Biochemist: The target is a DUF4154 domain-containing protein from Gammaproteobacteria: MPSLKQKITLLLLALSYITPSYAAPHQNNSIAATTFSILSYSRLSNLSNICIISNEALATQFKIHTQQNNLHYQIYSINTNELANTSCQAIIFSSLTAQEEQHLLNTTVRYPALSISTNNLNCEIGSAFCLYKKNKHLSFKINLESLSQSKVHIDPRVLLLAKPSEQQ

The starting nanobody, numbered sequentially, is: ELQLVESGGGLVQAGGSLTVSCAASGDTSNIQIMGWSRQAPGKERELVAEINNKGRTGYADTVKGRFTISRDNAKNTLYLQMNSLKPEDTAMYYCAAVKFVGPTVLEIHWGQGTQVTVSG

Structural biologist: All structures and binding outcomes here are computed from modelled interfaces rather than measured.

Biochemist: The first round makes M34L in CDR1, Y59S in CDR2 and V101I in CDR3. The original residues graze target Leu160, Ile18 and Lys141, respectively. Do these replacements reduce binding?

Structural biologist: No, predicted binding holds. The binder shifts and Ile101 rests against target Lys141, while the other two positions lose their faint contacts. These small changes may cancel out. The starting design remains our reference, the one we build on.

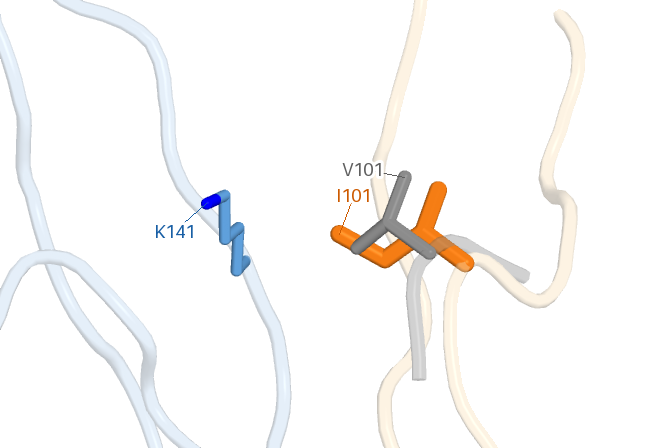
V101I beside target Lys141, with the old side chain gray, the new one orange and the target blue. Throughout, dashed lines are the polar contacts of just the one model drawn; only those that persist from model to model count as bonds in the text.

Biochemist: Next come R56Q in CDR2, and A96K and F100V in CDR3. Arg56 and Ala96 brush target Leu13 and Leu160, while Phe100 lies against target Leu144. Upgrade or downgrade?

Structural biologist: A large predicted downgrade, with no reliable placement of the binder. Putting a charge near one leucine and shrinking the hydrophobic partner of another could both contribute.

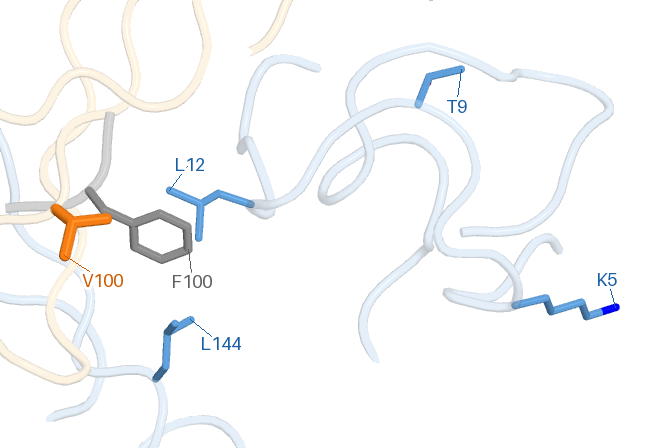
F100V with target Lys5, Thr9, Leu12 and Leu144.

Biochemist: Now A96K comes with R56N and L106N. In CDR3, Leu106 touches target Leu144 and Leu159 and shares a backbone hydrogen bond with target Ile142. True or false: this variant would outperform the reference.

Structural biologist: False, it is predicted to underperform badly. No convincing complex emerges. A small, polar asparagine may suit those leucines poorly, though A96K is again a suspect.

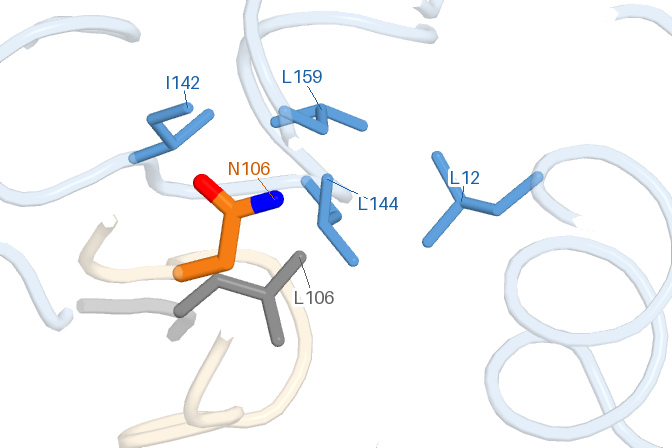
L106N overlaid on the reference pose, near target Ile142, Leu144 and Leu159.

Biochemist: Take K54E, T104N and I108V. Lys54 in CDR2 has no stable contact. In CDR3, Thr104 bonds backbone to backbone with target Leu144, and Ile108 sits against target Phe140 and Leu159. Do these give better affinity?

Structural biologist: Yes, better predicted affinity, and this becomes the reference. The pose shifts, but Asn104 and Val108 keep the same partners and Glu54 has none, so the contacts don't explain the gain.

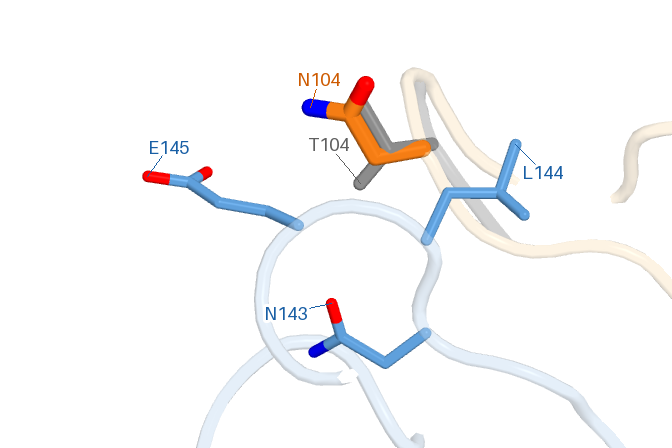
T104N with target Asn143, Leu144 and Glu145.

Biochemist: On that background, CDR3 receives V98P, V101Y and L106R. Val98 touches target Leu160, Val101 meets target Lys141, and Leu106 now lies against target Leu144 and Pro156. Does this reduce binding?

Structural biologist: Yes, predicted binding falls sharply, and the binder's position is uncertain. Proline may distort the loop, and arginine brings charge to a nonpolar patch.

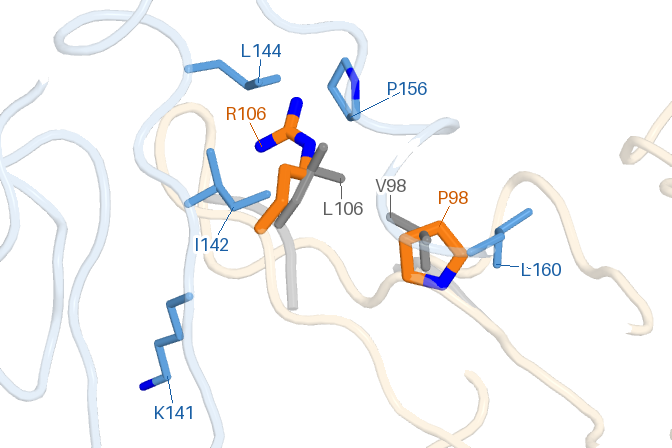
L106R and V98P overlaid on the reference pose, near target Leu144, Pro156 and Leu160.

Biochemist: What about F100L, N104H and V108L? Phe100 and the Asn104 backbone engage target Leu144, while Val108 contacts target Phe140 and Leu159. Is that an upgrade or a downgrade?

Structural biologist: A downgrade in modelled binding. His104 keeps the backbone bond and reaches target Glu145, and the shifted binder brings Gln32 to target Ile8 and Glu54 into a salt bridge with target Lys5. But Leu100 disengages and Leu108 only skims target Ser139 and Phe140. The lost hydrophobic packing probably outweighs the gains.

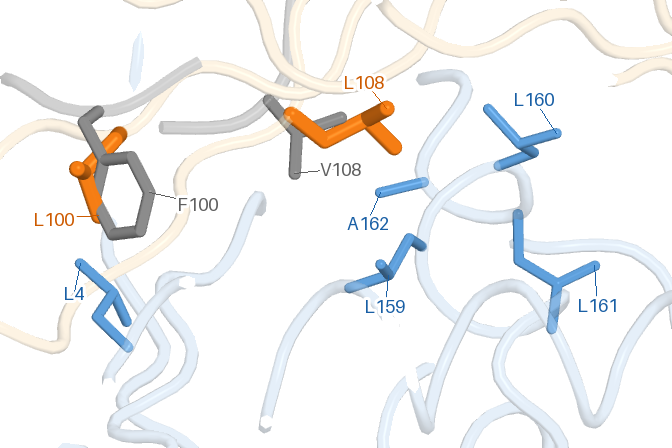
V108L and F100L in the variant's pose, with target Leu4, Leu159 and Leu160.

Biochemist: Next are I33T, E50I and A97R, one in each CDR. Ile33 rests on target Arg157 and Leu160, Glu50 grazes both, and Ala97 grazes that leucine. True or false: this would bind better than the reference.

Structural biologist: False, it is expected to bind worse. The binder moves, Thr33 and Arg97 have no lasting contacts, and Ile50 just brushes target Leu13. Framework Leu47 also leaves target Leu161, suggesting a loosened hold on that leucine-rich helix.

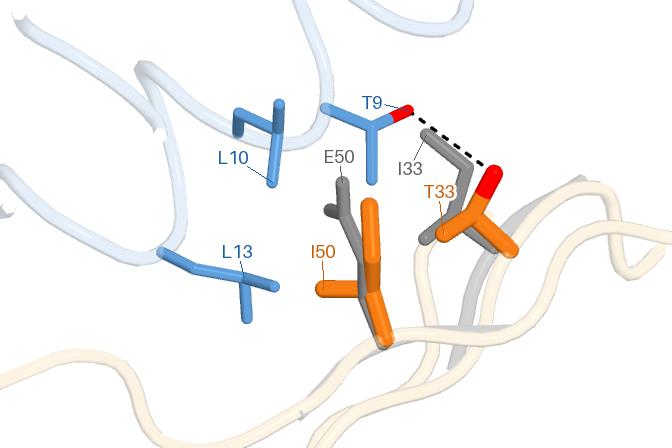
E50I and I33T in the variant's pose, with target Thr9, Leu10 and Leu13.

Biochemist: Now I33E joins V105L and E107Y in CDR3. Val105 nestles against target Cys123, Glu124 and Lys141. Glu107 touches that lysine and hydrogen-bonds to target Tyr132. Is affinity better?

Structural biologist: No, predicted affinity is far poorer, without a trustworthy pose. Leucine may crowd the valine's site, tyrosine removes a negative charge beside the lysine, and Glu33 gives up a hydrophobic side chain.

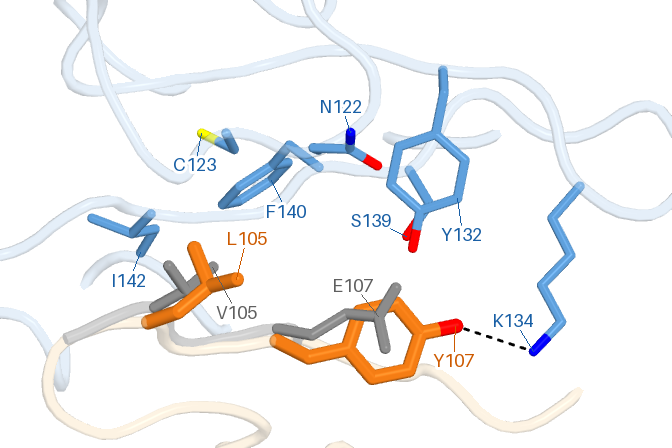
V105L and E107Y with target Cys123, Tyr132 and Lys134.

Biochemist: Consider I33L, V98T and L106H. Ile33 and Val98 both contact target Leu160, and Leu106 covers target Leu144 and Pro156. Do these reduce binding?

Structural biologist: Yes, greatly, in the prediction. Leu33 keeps its partners, but Thr98 scarcely reaches target Leu160. His106 keeps the backbone bond and target Leu144 but loses Pro156, and binder Phe100 leaves target Leu144. The shifted pose adds Arg45 against target Leu161 and a Glu50 salt bridge to target Arg157, apparently too little to offset polar side chains at 98 and 106.

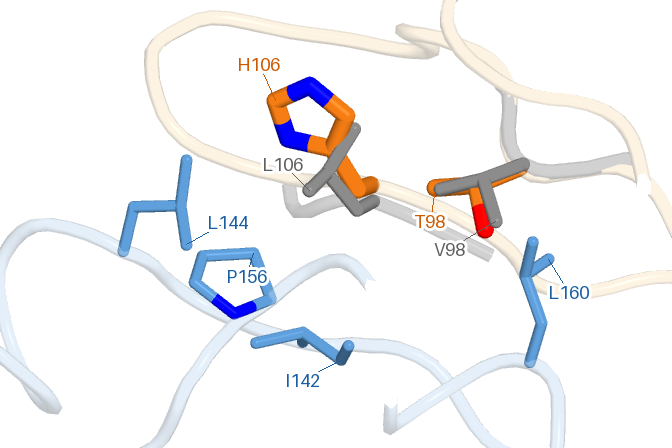
L106H and V98T with target Ile142, Leu144, Pro156 and Leu160.

Biochemist: Then come N104V, V108F and H109D. Asn104 pairs with the target backbone, Val108 touches target Phe140 and Leu159, and His109 in CDR3 hydrogen-bonds to target Lys134. Upgrade or downgrade?

Structural biologist: A computed downgrade, despite new bonds. Asp109 forms a salt bridge with target Lys134 and a hydrogen bond with Ser139, Phe108 pairs backbones with target Phe140, and Val104 adds target Glu145. However, the binder shifts, separating position 108 from target Leu159, Phe100 from target Leu144 and Val105 from target Glu124. The bulky ring may pull the loop out of place.

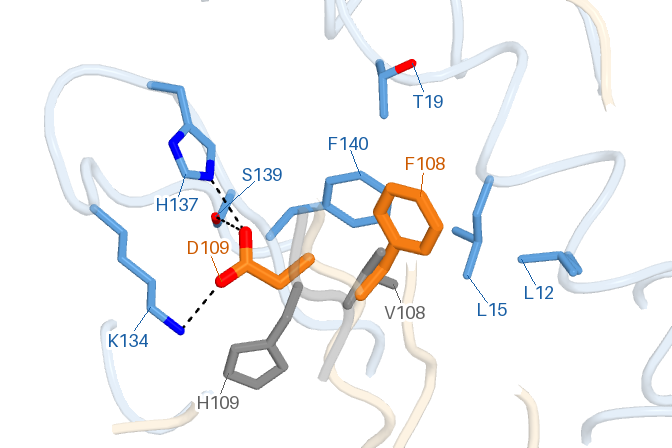
V108F and H109D in the variant's pose, with target Lys134, Ser139 and Phe140.

Biochemist: Next, I33T returns with V105P and V108I. The old residues meet the target around Leu160, Cys123 and Phe140, respectively. True or false: this would outperform the reference.

Structural biologist: False, it is predicted to fall far short, with no dependable binding mode. Isoleucine at 108 was compatible with the starting complex, so I suspect proline disturbing the neighbouring backbone pairing, or lost packing at 33.

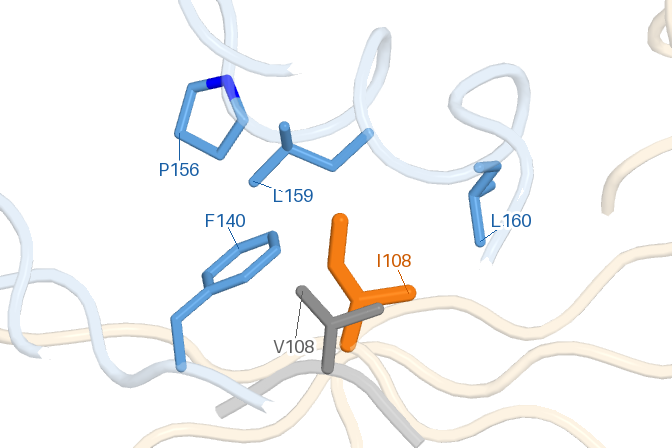
V108I overlaid on the reference pose, near target Phe140, Pro156 and Leu159.

Biochemist: How about F100T, V105F and E107D? Phe100 leans on target Leu144, Val105 and Glu107 share target Lys141, and Glu107 bonds to target Tyr132. Do they improve affinity?

Structural biologist: No, computed affinity is much poorer, and the contacts can't be read reliably. Aspartate preserves the charge, so losing the ring at 100 or forcing one in at 105 seems the likelier cause.

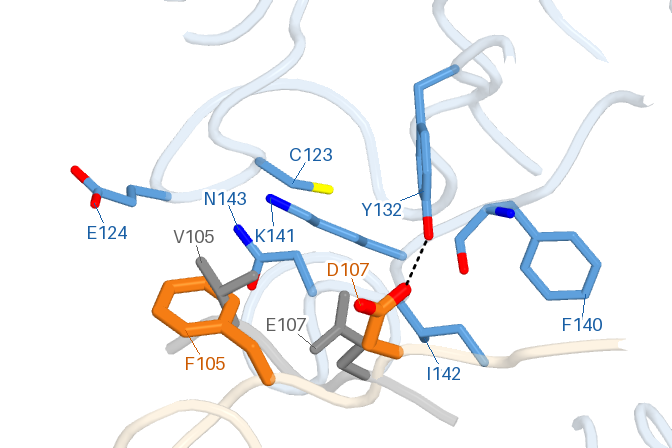
V105F and E107D with target Cys123, Glu124, Tyr132 and Lys141.

Biochemist: Now take E50L, V105H and E107Y. Glu50 lightly touches target Arg157 and Leu160, while Val105 and Glu107 both lie against target Lys141. Does this reduce binding?

Structural biologist: Yes, modelled binding drops steeply, leaving no clear pose. This again combines a larger residue at 105 with loss of the acid at 107, and either could be responsible.

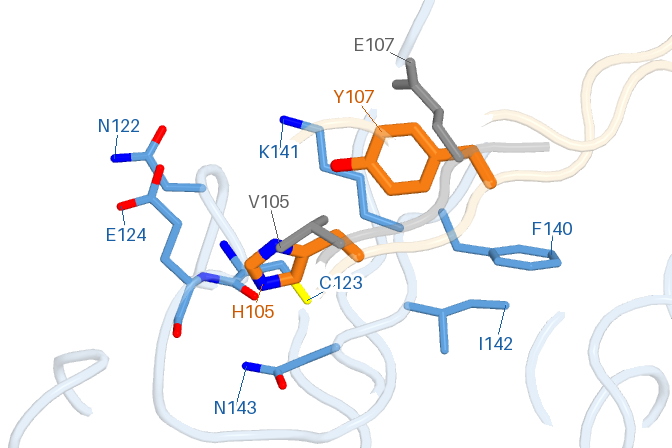
V105H and E107Y overlaid on the reference pose, near target Cys123, Glu124 and Lys141.

Biochemist: With I33L, F100A and E107R, the contacts in question include target Leu160, Leu144 and Tyr132, respectively. Is this variant an upgrade or a downgrade?

Structural biologist: A severe predicted downgrade, with no credible docking. Alanine probably can't replace the ring's packing, and arginine may repel target Lys141. The conservative replacement at 33 is less suspect.

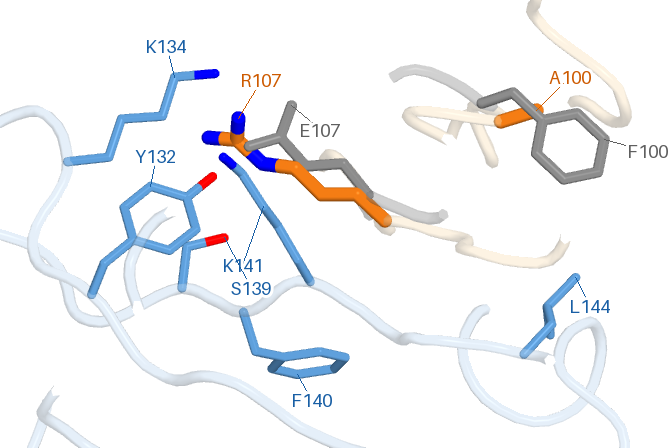
E107R and F100A overlaid on the reference pose, near target Tyr132, Lys141 and Leu144.

Biochemist: Next are F100Y, L106Y and E107D. Phe100 and Leu106 share target Leu144, and Glu107 engages target Tyr132 and Lys141. True or false: this would beat the reference.

Structural biologist: False, the two are predicted to roughly tie, so the reference stays. Tyr106 keeps the backbone bond and target Leu144, and Asp107 keeps both partners. Tyr100 loses steady contact, perhaps offset by gains elsewhere: Glu50 forms a salt bridge with target Arg157, Asn104 touches target Glu145, and Trp110 bonds to the backbone of target Ala162.

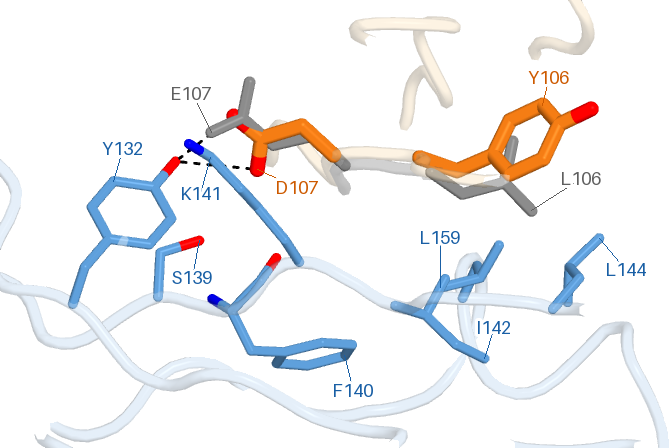
L106Y and E107D with target Tyr132, Lys141, Ile142 and Leu144.

Biochemist: Suppose L106Y comes instead with E50D and F100D. Glu50 only grazes target Arg157 and Leu160, and Phe100 rests on target Leu144. Is affinity better than the reference's?

Structural biologist: No, far poorer by prediction. In a shifted pose, Asp50 forms a salt bridge with target Arg157, Arg45 meets target Leu161, and Tyr106 holds target Ile142 and Leu144, but Asp100 has no stable partner. Since Tyr106 was tolerated in the previous round, a charge at the hydrophobic 100 site is my main suspect.

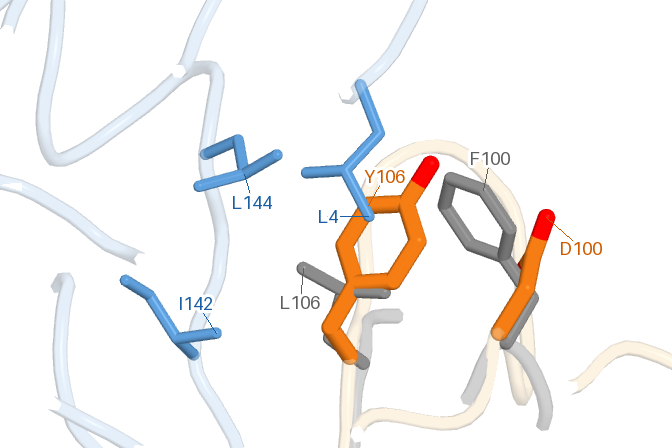
L106Y and F100D in the variant's pose, with target Leu4, Ile142 and Leu144.

Biochemist: Consider E50Y and R56I in CDR2, with G102A in CDR3. Glu50 skims target Arg157 and Leu160, and the other two make no consistent contact. Do these reduce binding?

Structural biologist: No, they increase predicted binding, making this the reference. As the binder shifts, Tyr50 lies against target Leu12 and Leu15 and hydrogen-bonds to the Leu12 backbone. Ala102 meets target Glu124, while Ile56 stays unengaged. Tyrosine's ring and hydroxyl plausibly suit that hydrophobic helix, though no replacement is tested alone.

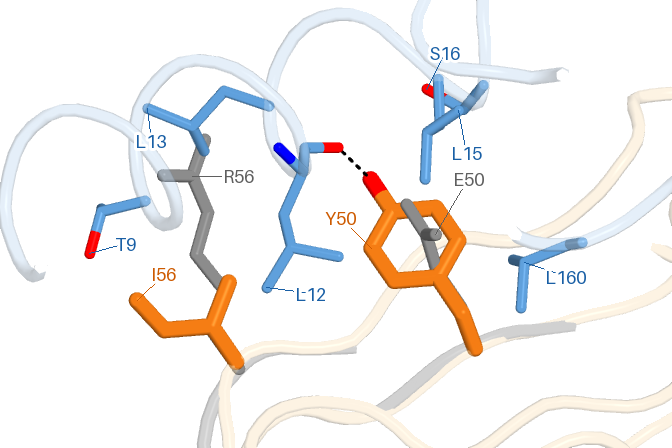
E50Y and R56I in the variant's pose, with target Leu12, Leu13, Leu15 and Leu160.

Biochemist: Which design is best overall?

Structural biologist: The one carrying E50Y, K54E, R56I, G102A, T104N and I108V: ELQLVESGGGLVQAGGSLTVSCAASGDTSNIQIMGWSRQAPGKERELVAYINNEGITGYADTVKGRFTISRDNAKNTLYLQMNSLKPEDTAMYYCAAVKFVAPNVLEVHWGQGTQVTVSG

It is predicted to bind far better than the start, with moderate confidence in its interface.

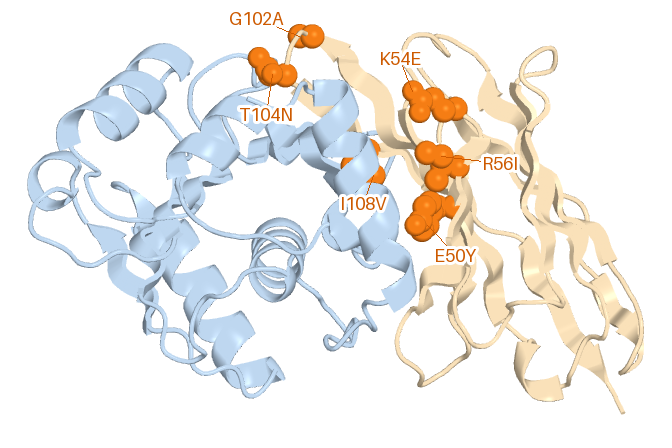
The final complex, with the target pale blue, the binder pale orange and the changed side chains as orange spheres.

Biochemist: So what does this target want from a binder?

Structural biologist: The predictions favor a CDR3 running along the target strand from Ser139 onward, with binder positions 106 and 104 pairing backbones with target Ile142 and Leu144. They favor hydrophobic side chains around it: Phe100 and Leu106 against target Leu144, and compact valines at 98 and 108 near target Leu159 and at 105 near target Cys123. An acid at 107 suits target Tyr132 and Lys141. Tyrosines at 100 and 106 with aspartate at 107 are tolerated together.

Beyond CDR3, the favored design sets Ile33 and Tyr50 against target Leu12, Glu54 beside target Lys5, and framework Arg45 and Leu47 against target Leu161.

Because replacements come in groups, individual preferences are inferences. Still, the predictions disfavor small or charged residues at 100, asparagine, histidine or arginine at 106, proline or extra bulk at 105, polar residues at 33 and 98, and losing the acid at 107. New salt bridges do not reliably make up for lost hydrophobic packing.